Binding the DUF1566 protein of Parabacteroides leei with an antibody Fv

How can an antibody cover a surface where greasy and polar groups lie side by side? This site on the DUF1566 domain-containing protein from Parabacteroides leei mixes aromatic and aliphatic side chains with amides and hydroxyls. A binder has to shield the former from water while leaving the latter with hydrogen-bond partners.

Target: MSIKYQVMRANLGAATNWASAWKACKAYKGEGGNEGDWRLPTQRELLMIWILYPQLIGKGGFTTYSTNYYWSSSEYSANLAWNMLFINGFASSTSKTSSYYVRCIRDL

Starting Fv: VH: EVQLVESGGGLVQPGGSLRLSCAASEFTFSIYSMSWVRQAPGKGLEWVSVILVQGLTKYADSVKGRFTISRDNSKNTLYLQMNSLRAEDTGVYYCARHSQPRLEYWGQGTLVTVSS VL: DIQMTQSPSSLSASVGDRVTITCQASQDIGKFVNWYQQKPGKAPKLLIFDATSLHTGVPSRFSASGSGTDFTFTISSLQPEDIATYYCHQGMYFPTTFGQGTRLEIK

A model of the two together, with the target as the first chain:
């Protein structure tokens, strides 16, 4: 009945632009998932991960987030998309051409 | 260009209350996190509070439970409700707009004096 | 809370001098340090963000460097209009914190 997510245990590659972040998540096949199972979290989901982070770290090979920015799937405009400075939960809307980290989620 | 104009400062007795306002213009207010920063006379800068764009709020320990940050995006206005004021709260209060974690634009400040 | 310790607390220099101010964080904050200028009676103004990046319109005589815990701010050739108090600031962790300030005067 409840909706569950799996968060990738590690960053997906190096920091990249927003369009490539979408593509990278869609192409990922690891951690028991198939191609197309994985996606960028929405900004709301990224906030949820941030809130729960202390409970996730160090379990099941779950690695730390970078102290830098992570992409969400949430779009603001043609040129801007939402991201989060993960260390403090600070959301912002910045250029889709910026290079930020990616950690995908999937629905279980 | 970004404009931030604080108002609502004044002289108040200890234990009193004030509500500060910060009127914002020339940018899309609703997509930026906003902070209050204060400066006691002759002293350095002290961060007071933030309201994140997601709606979460954080406070310096010195003001927790006494101050409340809020915003009205339809009026492009940031607020600071200050209750149970103390002499130590005396200072100039600035509103500032975050660009990512930095405080990129600042208002000119409004003076709060807490004195008997 | 992260302490930002600025040095020196005040200094006096001549026009044309190279001026250096340092800031030390009590723990690793990566590149997330900002530098502000506050002229007497005025609001603070952002000069440098993310340790090294000049904010729009800031003259090139201002520069900064560092990462981790040790940060340096430099004015390459001091000008009369640079009389101000300078603050470092970490924006990485809440509560965000400022250094104590460095008051700069012209001899």
């Amino acid at each position: 009945m409840s909706i569950k997510y799996q968060v990738m245990r590690a960053n997906l590659g190096a920091a990249t632009n927003w369009a490539s972040a979408w593509k990278a998540c869609k192409a990922y096949k690891g951690e028991g998932g198939n191609e197309g199972d994985w996606r960028l979290p929405t900004q709301r989901e990224l906030l949820m991960i941030w809130i729960l982070y202390p409970q996730l770290i160090g379990k099941g090979g779950f690695t730390t987030y970078s102290t830098n920015y992570y992409w969400s799937s949430s779009e603001y405009s043609a040129n801007l998309a939402w991201n989060m400075l993960f260390i403090n939960g600070f959301a912002s809307s910045t250029s889709k051409t910026s290079s930020y980290y990616v950690r995908c989620i999937r629905d279980l | 260009e970004v404009q931030l104009v604080e108002s609502g400062g004044g002289l108040v007795q200890p234990g009193g209350s004030l509500r500060l306002s910060c009127a914002a213009s020339e940018f899309t207010f609703s997509i930026y996190s906003m902070s209050w920063v204060r400066q006691a006379p002759g002293k350095g800068l002290e961060w007071v509070s933030v309201i994140l764009v997601q709606g979460l709020t954080k406070y310096a320990d010195s003001v927790k439970g006494r101050f409340t940050i809020s915003r009205d995006n339809s009026k492009n206005t940031l607020y600071l409700q200050m209750n149970s004021l103390r002499a130590e709260d005396t200072g100039v209060y600035y509103c500032a707009r975050h660009s990512q974690p930095r405080l990129e634009y600042w208002g000119q400040g409004t003076l709060v004096t807490v004195s008997s | 809370d992260i302490q930002m310790t600025q040095s020196p607390s005040s200094l006096s220099a001549s026009v044309g001098d190279r001026v250096t101010i340092t800031c030390q964080a009590s723990q690793d904050i990566g590149k997330f340090v900002n530098w502000y200028q506050q002229k007497p009676g005025k609001a603070p103004k952002l000069l440098i963000f993310d340790a090294t990046s000049l904010h729009t319109g800031v003259p090139s005589r201002f520069s900064a460097s560092g990462s981790g815990t040790d940060f340096t701010f430099t004015i390459s050739s001091l000008q009369p209009e640079d009389i101000a108090t300078y603050y470092c600031h970490q924006g990485m962790y809440f509560p965000t914190t400022f250094g104590q300030g460095t008051r700069l005067e012209i001899k």

HC and LC mark the binder's heavy and light chains, each numbered sequentially. Nothing here is measured: all structures and effects on binding are a model's predictions. Each trial edits the working design, meaning the best so far.

Trial 1. Q: HC Ser33 in CDR-H1 rests against target Phe90, and HC Lys58 in CDR-H2 grazes target Trp50. What happens to affinity when HC Ser33Gly/Lys58Gly is introduced? A: Predicted affinity falls sharply, and the pair is dropped. The variant cannot be placed reliably on the target. Two glycines may remove packing and loosen the loops, but this trial cannot divide the blame.

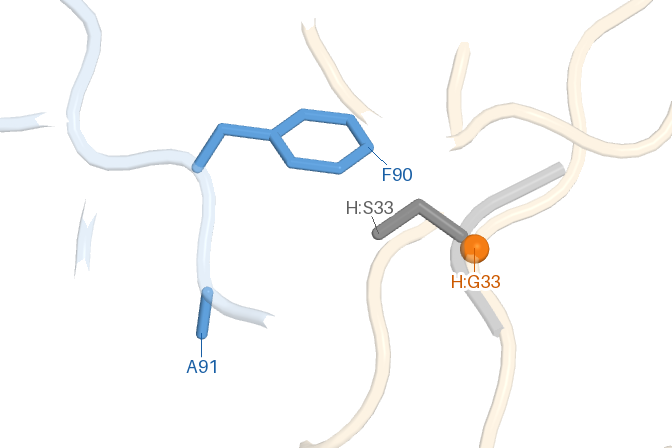
HC Ser33Gly overlaid on the earlier pose by target Phe90 and Ala91, with the old residue gray, the new orange and the target blue. Dashes in these pictures mark polar contacts in a single prediction; the text follows the consensus of the predictions, so the two can differ.

Trial 2. Q: LC Phe32 in CDR-L1 touches target Thr67 and Leu85, and LC Tyr93 in CDR-L3 touches target Ile87. True or false: LC Phe32Asn/Tyr93Trp strengthens binding. A: False; modelled binding gets weaker, so neither edit stays. No dependable pose emerges. Asparagine may cover the leucine poorly, or tryptophan may be too bulky.

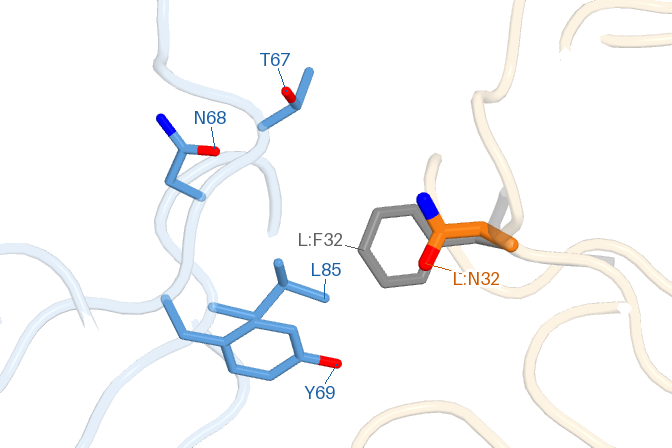
LC Phe32Asn with target Thr67, Asn68, Tyr69 and Leu85.

Trial 3. Q: HC Gln100 in CDR-H3 hydrogen-bonds to target Tyr69 and Tyr100. LC Met92 touches target Thr67 and Ile87, and its backbone bonds to target Asn88. Would the HC Gln100Gly/LC Met92Val variant bind weaker than the working design, or stronger? A: Probably neither; the predictions are roughly equal, and the working design stands. Glycine only brushes target Tyr69 and Phe90, while valine keeps the Ile87 contact and the backbone bond. The glutamine's bonds may gain little over bonds to water.

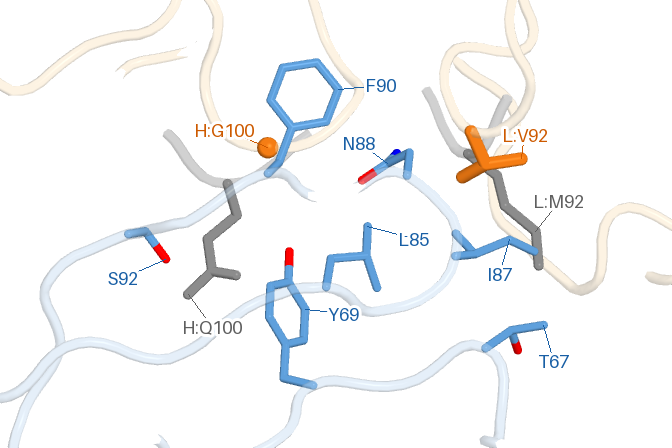
HC Gln100Gly/LC Met92Val with target Thr67, Tyr69, Ile87, Asn88 and Phe90.

Trial 4. Q: Consider HC Gln100Thr/LC Phe94Asn, which replaces that same glutamine and a CDR-L3 ring lying against target Asn88. Does it raise, lower, or preserve binding? A: It lowers predicted binding and is set aside. The pose is uncertain. Since HC position 100 tolerates glycine in trial 3, the lost ring is the likelier cause, though neither edit is isolated.

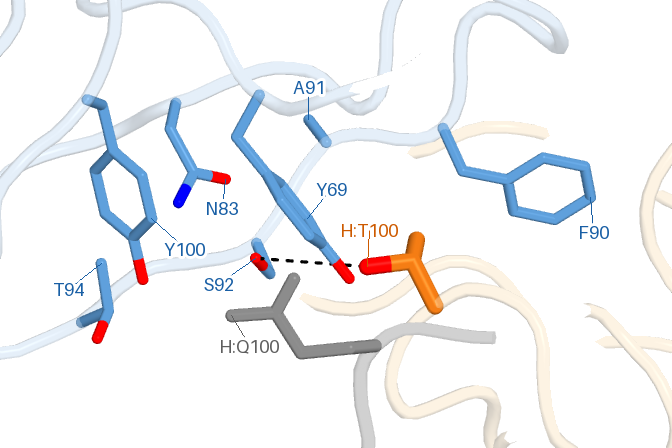
HC Gln100Thr with target Tyr69, Asn83, Phe90 and Tyr100.

Trial 5. Q: Would HC Ser33Glu, at the serine touching target Phe90, hurt how this binder sticks? A: Yes, it is predicted to hurt badly, and serine stays. There is no trustworthy pose to inspect, but burying a longer, charged side chain against a phenyl ring is plausibly costly.

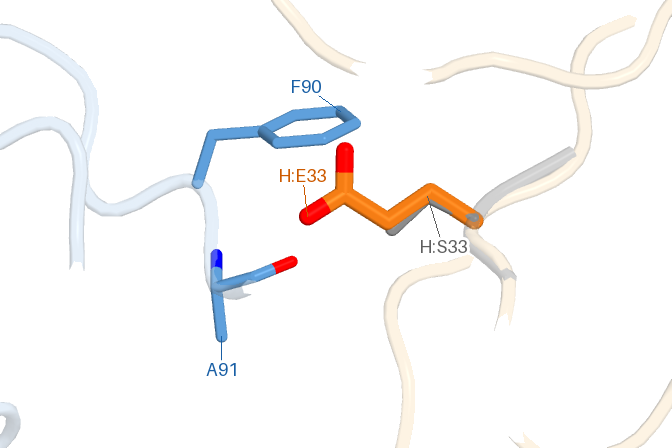
HC Ser33Glu overlaid on the earlier pose by target Phe90 and Ala91.

Trial 6. Q: HC Ser33Trp puts an aromatic ring where serine meets target Phe90. What is its effect on binding? A: Negative, and strongly so in the model; the edit is discarded. Again no clear pose results. Aromatic rings often pair well, but this spot probably lacks room for an indole.

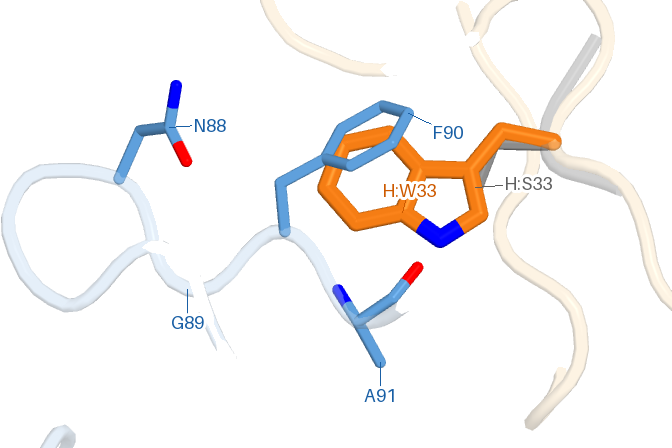
HC Ser33Trp overlaid on the earlier pose by target Asn88, Gly89, Phe90 and Ala91.

Trial 7. Q: HC Ile31 in CDR-H1 lies against target Tyr76 and Trp82. HC Gln54 in CDR-H2 touches target Leu47 and Ala91 and bonds to the target Gly89 backbone. What happens to affinity with HC Ile31Arg/Gln54Phe? A: Computed affinity holds about steady, and the pair is not adopted. Arginine keeps both aromatic contacts and hydrogen-bonds to target Ser93. Phenylalanine meets target Gln43 and Ala91 but forfeits the Gly89 bond, while HC Gln100 picks up target Asn83 and Ser92. Gains and losses may cancel.

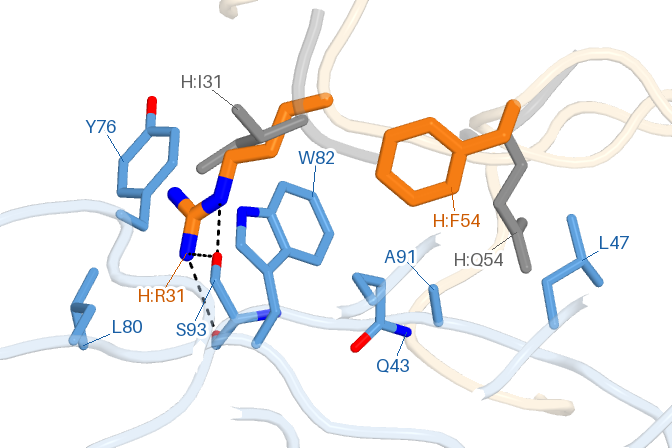
HC Ile31Arg/Gln54Phe with target Gln43, Tyr76, Trp82, Ala91 and Ser93.

Trial 8. Q: True or false: HC Ser33Gly alone, removing the side chain next to target Phe90, strengthens binding. A: False; predicted binding gets far weaker, and serine is retained. The pose is unresolved, and this edit alone could account for trial 1. With glycine, glutamate and tryptophan all disfavored, serine seems to offer a close fit or to support the loop's shape.

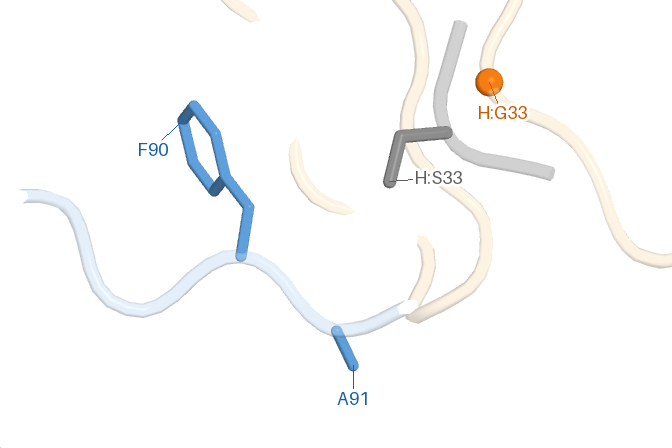
HC Ser33Gly with target Phe90 and Ala91.

Trial 9. Q: HC Leu56 in CDR-H2 leans on target Trp50. Would the HC Leu56Tyr variant bind weaker than the working design, or stronger? A: Stronger, the model predicts, and the edit joins the working design. Tyrosine spans the target's helical Leu47, Trp50 and Ile51. HC Gln54 and Gln100 gain hydrogen bonds to target Arg44 and Asn83, respectively, though LC Met92 leaves target Thr67. The broad ring probably covers this hydrophobic patch more fully than leucine.

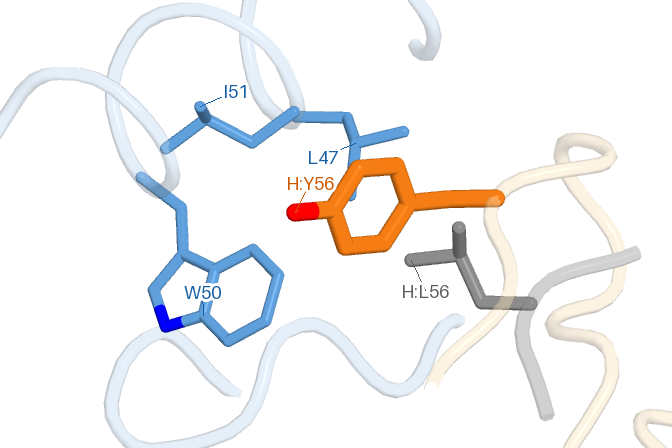
HC Leu56Tyr with target Leu47, Trp50 and Ile51.

Trial 10. Q: Consider HC Pro101Glu, at a CDR-H3 proline touching target Leu85 and Phe90. Does it raise, lower, or preserve binding? A: It roughly preserves modelled binding, and proline stays. Glutamate keeps only the Phe90 contact. HC Gln54 loses its bonds to target Arg44 and Gly89, while HC Gln100 gains one to target Ser92. Glutamate's methylene groups may partly stand in for the proline ring.

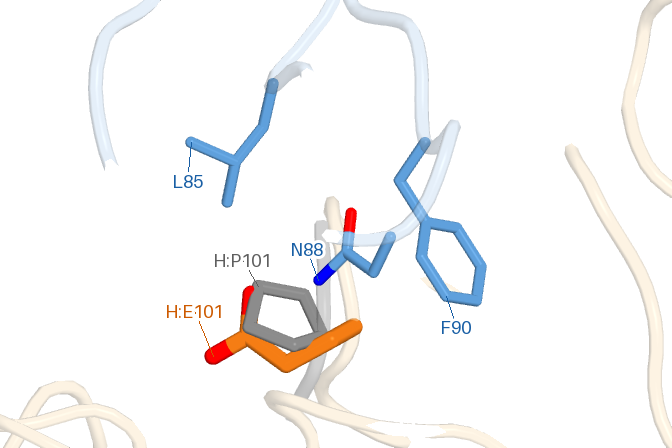
HC Pro101Glu with target Leu85, Asn88 and Phe90.

Trial 11. Q: HC Val50 in CDR-H2 touches target Phe90, and HC Tyr56 covers target Leu47, Trp50 and Ile51. Would HC Val50Gln/Tyr56Leu hurt how this binder sticks? A: Yes, it is predicted to hurt greatly, and both edits are rejected. No reliable pose is found. Restoring leucine presumably undoes the gain of trial 9, and a longer, polar glutamine beside Phe90 may add to the damage.

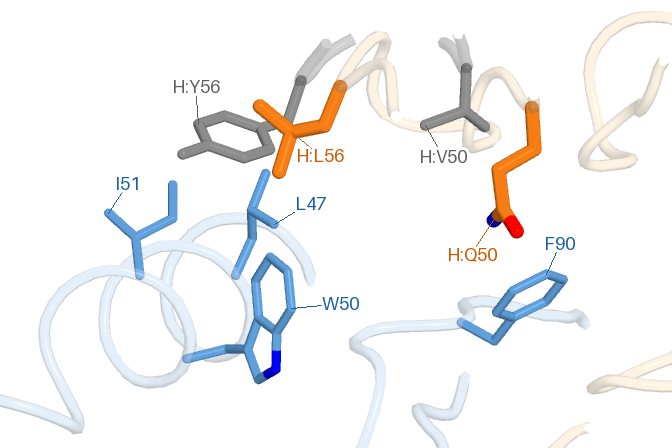
HC Val50Gln/Tyr56Leu with target Leu47, Trp50, Ile51 and Phe90.

Trial 12. Q: LC Thr96 in CDR-L3 makes no consistent target contact. What is the effect of LC Thr96Leu on binding? A: Positive, by prediction, so leucine is carried forward. It just reaches target Phe90. HC Leu52 and Gln100 gain contacts with target Gly89 and Leu85, respectively, while HC Gln54 loses its bond to target Arg44. So light a touch hardly explains the gain, though leucine may help settle the neighboring loops.

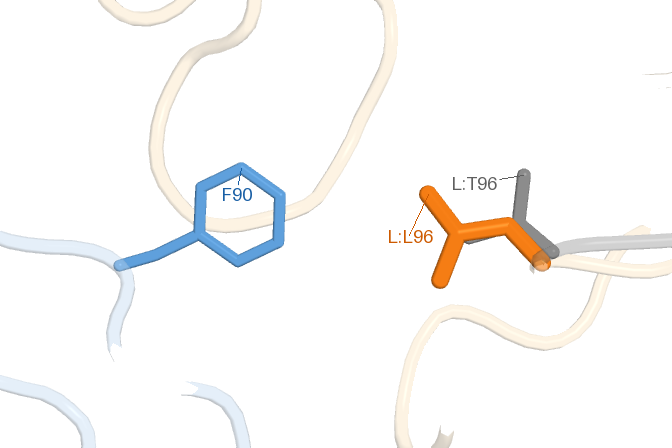
LC Thr96Leu with target Phe90.

Trial 13. Q: HC Pro101 still sits against target Leu85 and Phe90. What happens to affinity when HC Pro101Ile is introduced? A: Predicted affinity falls, and proline remains. Isoleucine loses Leu85, but so does the tolerated glutamate, so that loss is an insufficient explanation. Here HC Val50, Leu52 and Gln100 also let go of target Phe90, Gly89 and Asn83, respectively. Branching near the backbone may disturb the surrounding fit.

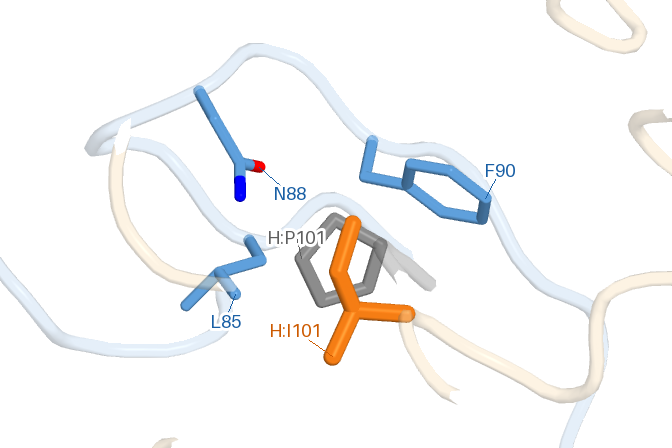
HC Pro101Ile with target Leu85, Asn88 and Phe90.

Trial 14. Q: LC Tyr93 touches target Ile87, and LC Phe94 now meets target Trp50, Asn88 and Phe90. True or false: LC Tyr93Leu/Phe94Tyr strengthens binding. A: True, computed binding improves, and both edits are kept. Leucine maintains the Ile87 contact, while tyrosine retains the ring's partners and hydrogen-bonds to the Asn88 backbone. LC Leu96 also settles against target Phe90. Adding a bond without sacrificing packing is a plausible reason, but either edit could contribute.

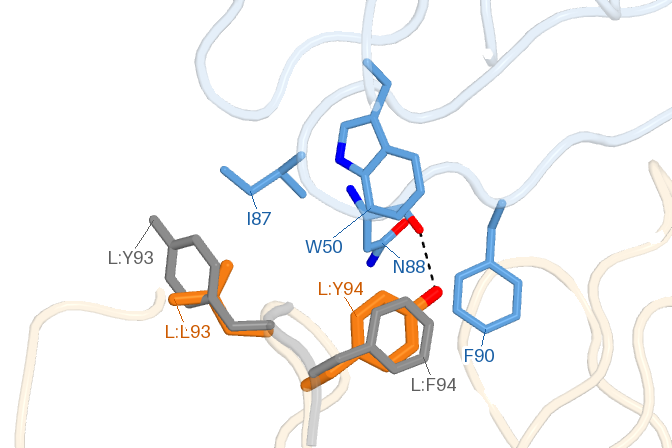
LC Tyr93Leu/Phe94Tyr with target Trp50, Ile87, Asn88 and Phe90.

Trial 15. Q: LC Gly30 in CDR-L1 has no lasting target contact, and LC Gly91 in CDR-L3 bonds through its backbone to target Asn88. Would the LC Gly30Tyr/Gly91Ser variant bind weaker than the working design, or stronger? A: Stronger is the prediction, and the pair is adopted. Tyrosine reaches target Thr67, and serine preserves the backbone bond. Extra packing, stiffer loops after replacing the glycines, or both may be responsible.

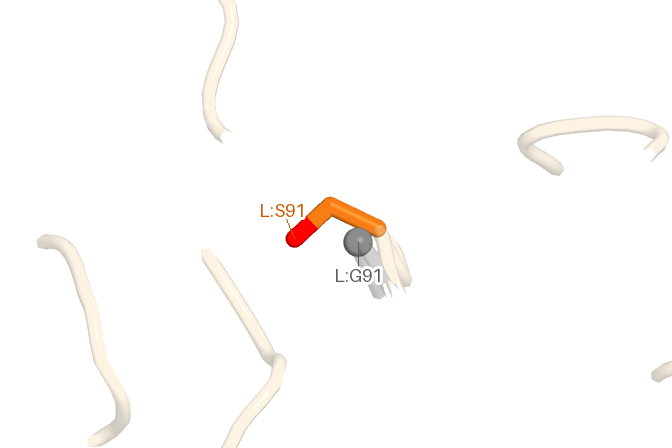
LC Gly91Ser, with no target residue near enough to be drawn.

The best design overall carries HC Leu56Tyr and LC Gly30Tyr/Gly91Ser/Tyr93Leu/Phe94Tyr/Thr96Leu. It is predicted to bind far better than the start, with a confidently modelled interface.

Final Fv: VH: EVQLVESGGGLVQPGGSLRLSCAASEFTFSIYSMSWVRQAPGKGLEWVSVILVQGYTKYADSVKGRFTISRDNSKNTLYLQMNSLRAEDTGVYYCARHSQPRLEYWGQGTLVTVSS VL: DIQMTQSPSSLSASVGDRVTITCQASQDIYKFVNWYQQKPGKAPKLLIFDATSLHTGVPSRFSASGSGTDFTFTISSLQPEDIATYYCHQSMLYPLTFGQGTRLEIK

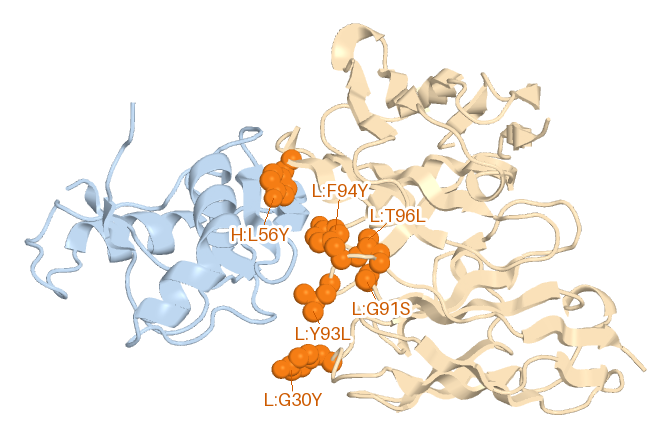
The final complex, with the target pale blue, the binder pale orange and the changed side chains as orange spheres.

What does this target want? The predictions favor a close enclosure of target Phe90, with small HC Ser33 alongside HC Val50, Leu52, His98 and Pro101 and a nonpolar LC Leu96. They favor tyrosine at HC 56 over target Trp50 and Ile51, and backbone bonds from LC 91 and 92 to target Asn88. Paired edits also support aromatic rings at LC 30, 32 and 94, with a hydroxyl on the last, while leucine suffices at LC 93. HC 31, 54 and 100 appear more forgiving.

The predictions argue against glycine, glutamate or tryptophan at HC 33 and isoleucine at HC 101. Less certainly, because those edits come in pairs, they also discourage polar amides in place of the hydrophobic side chains at HC 50, LC 32 and LC 94.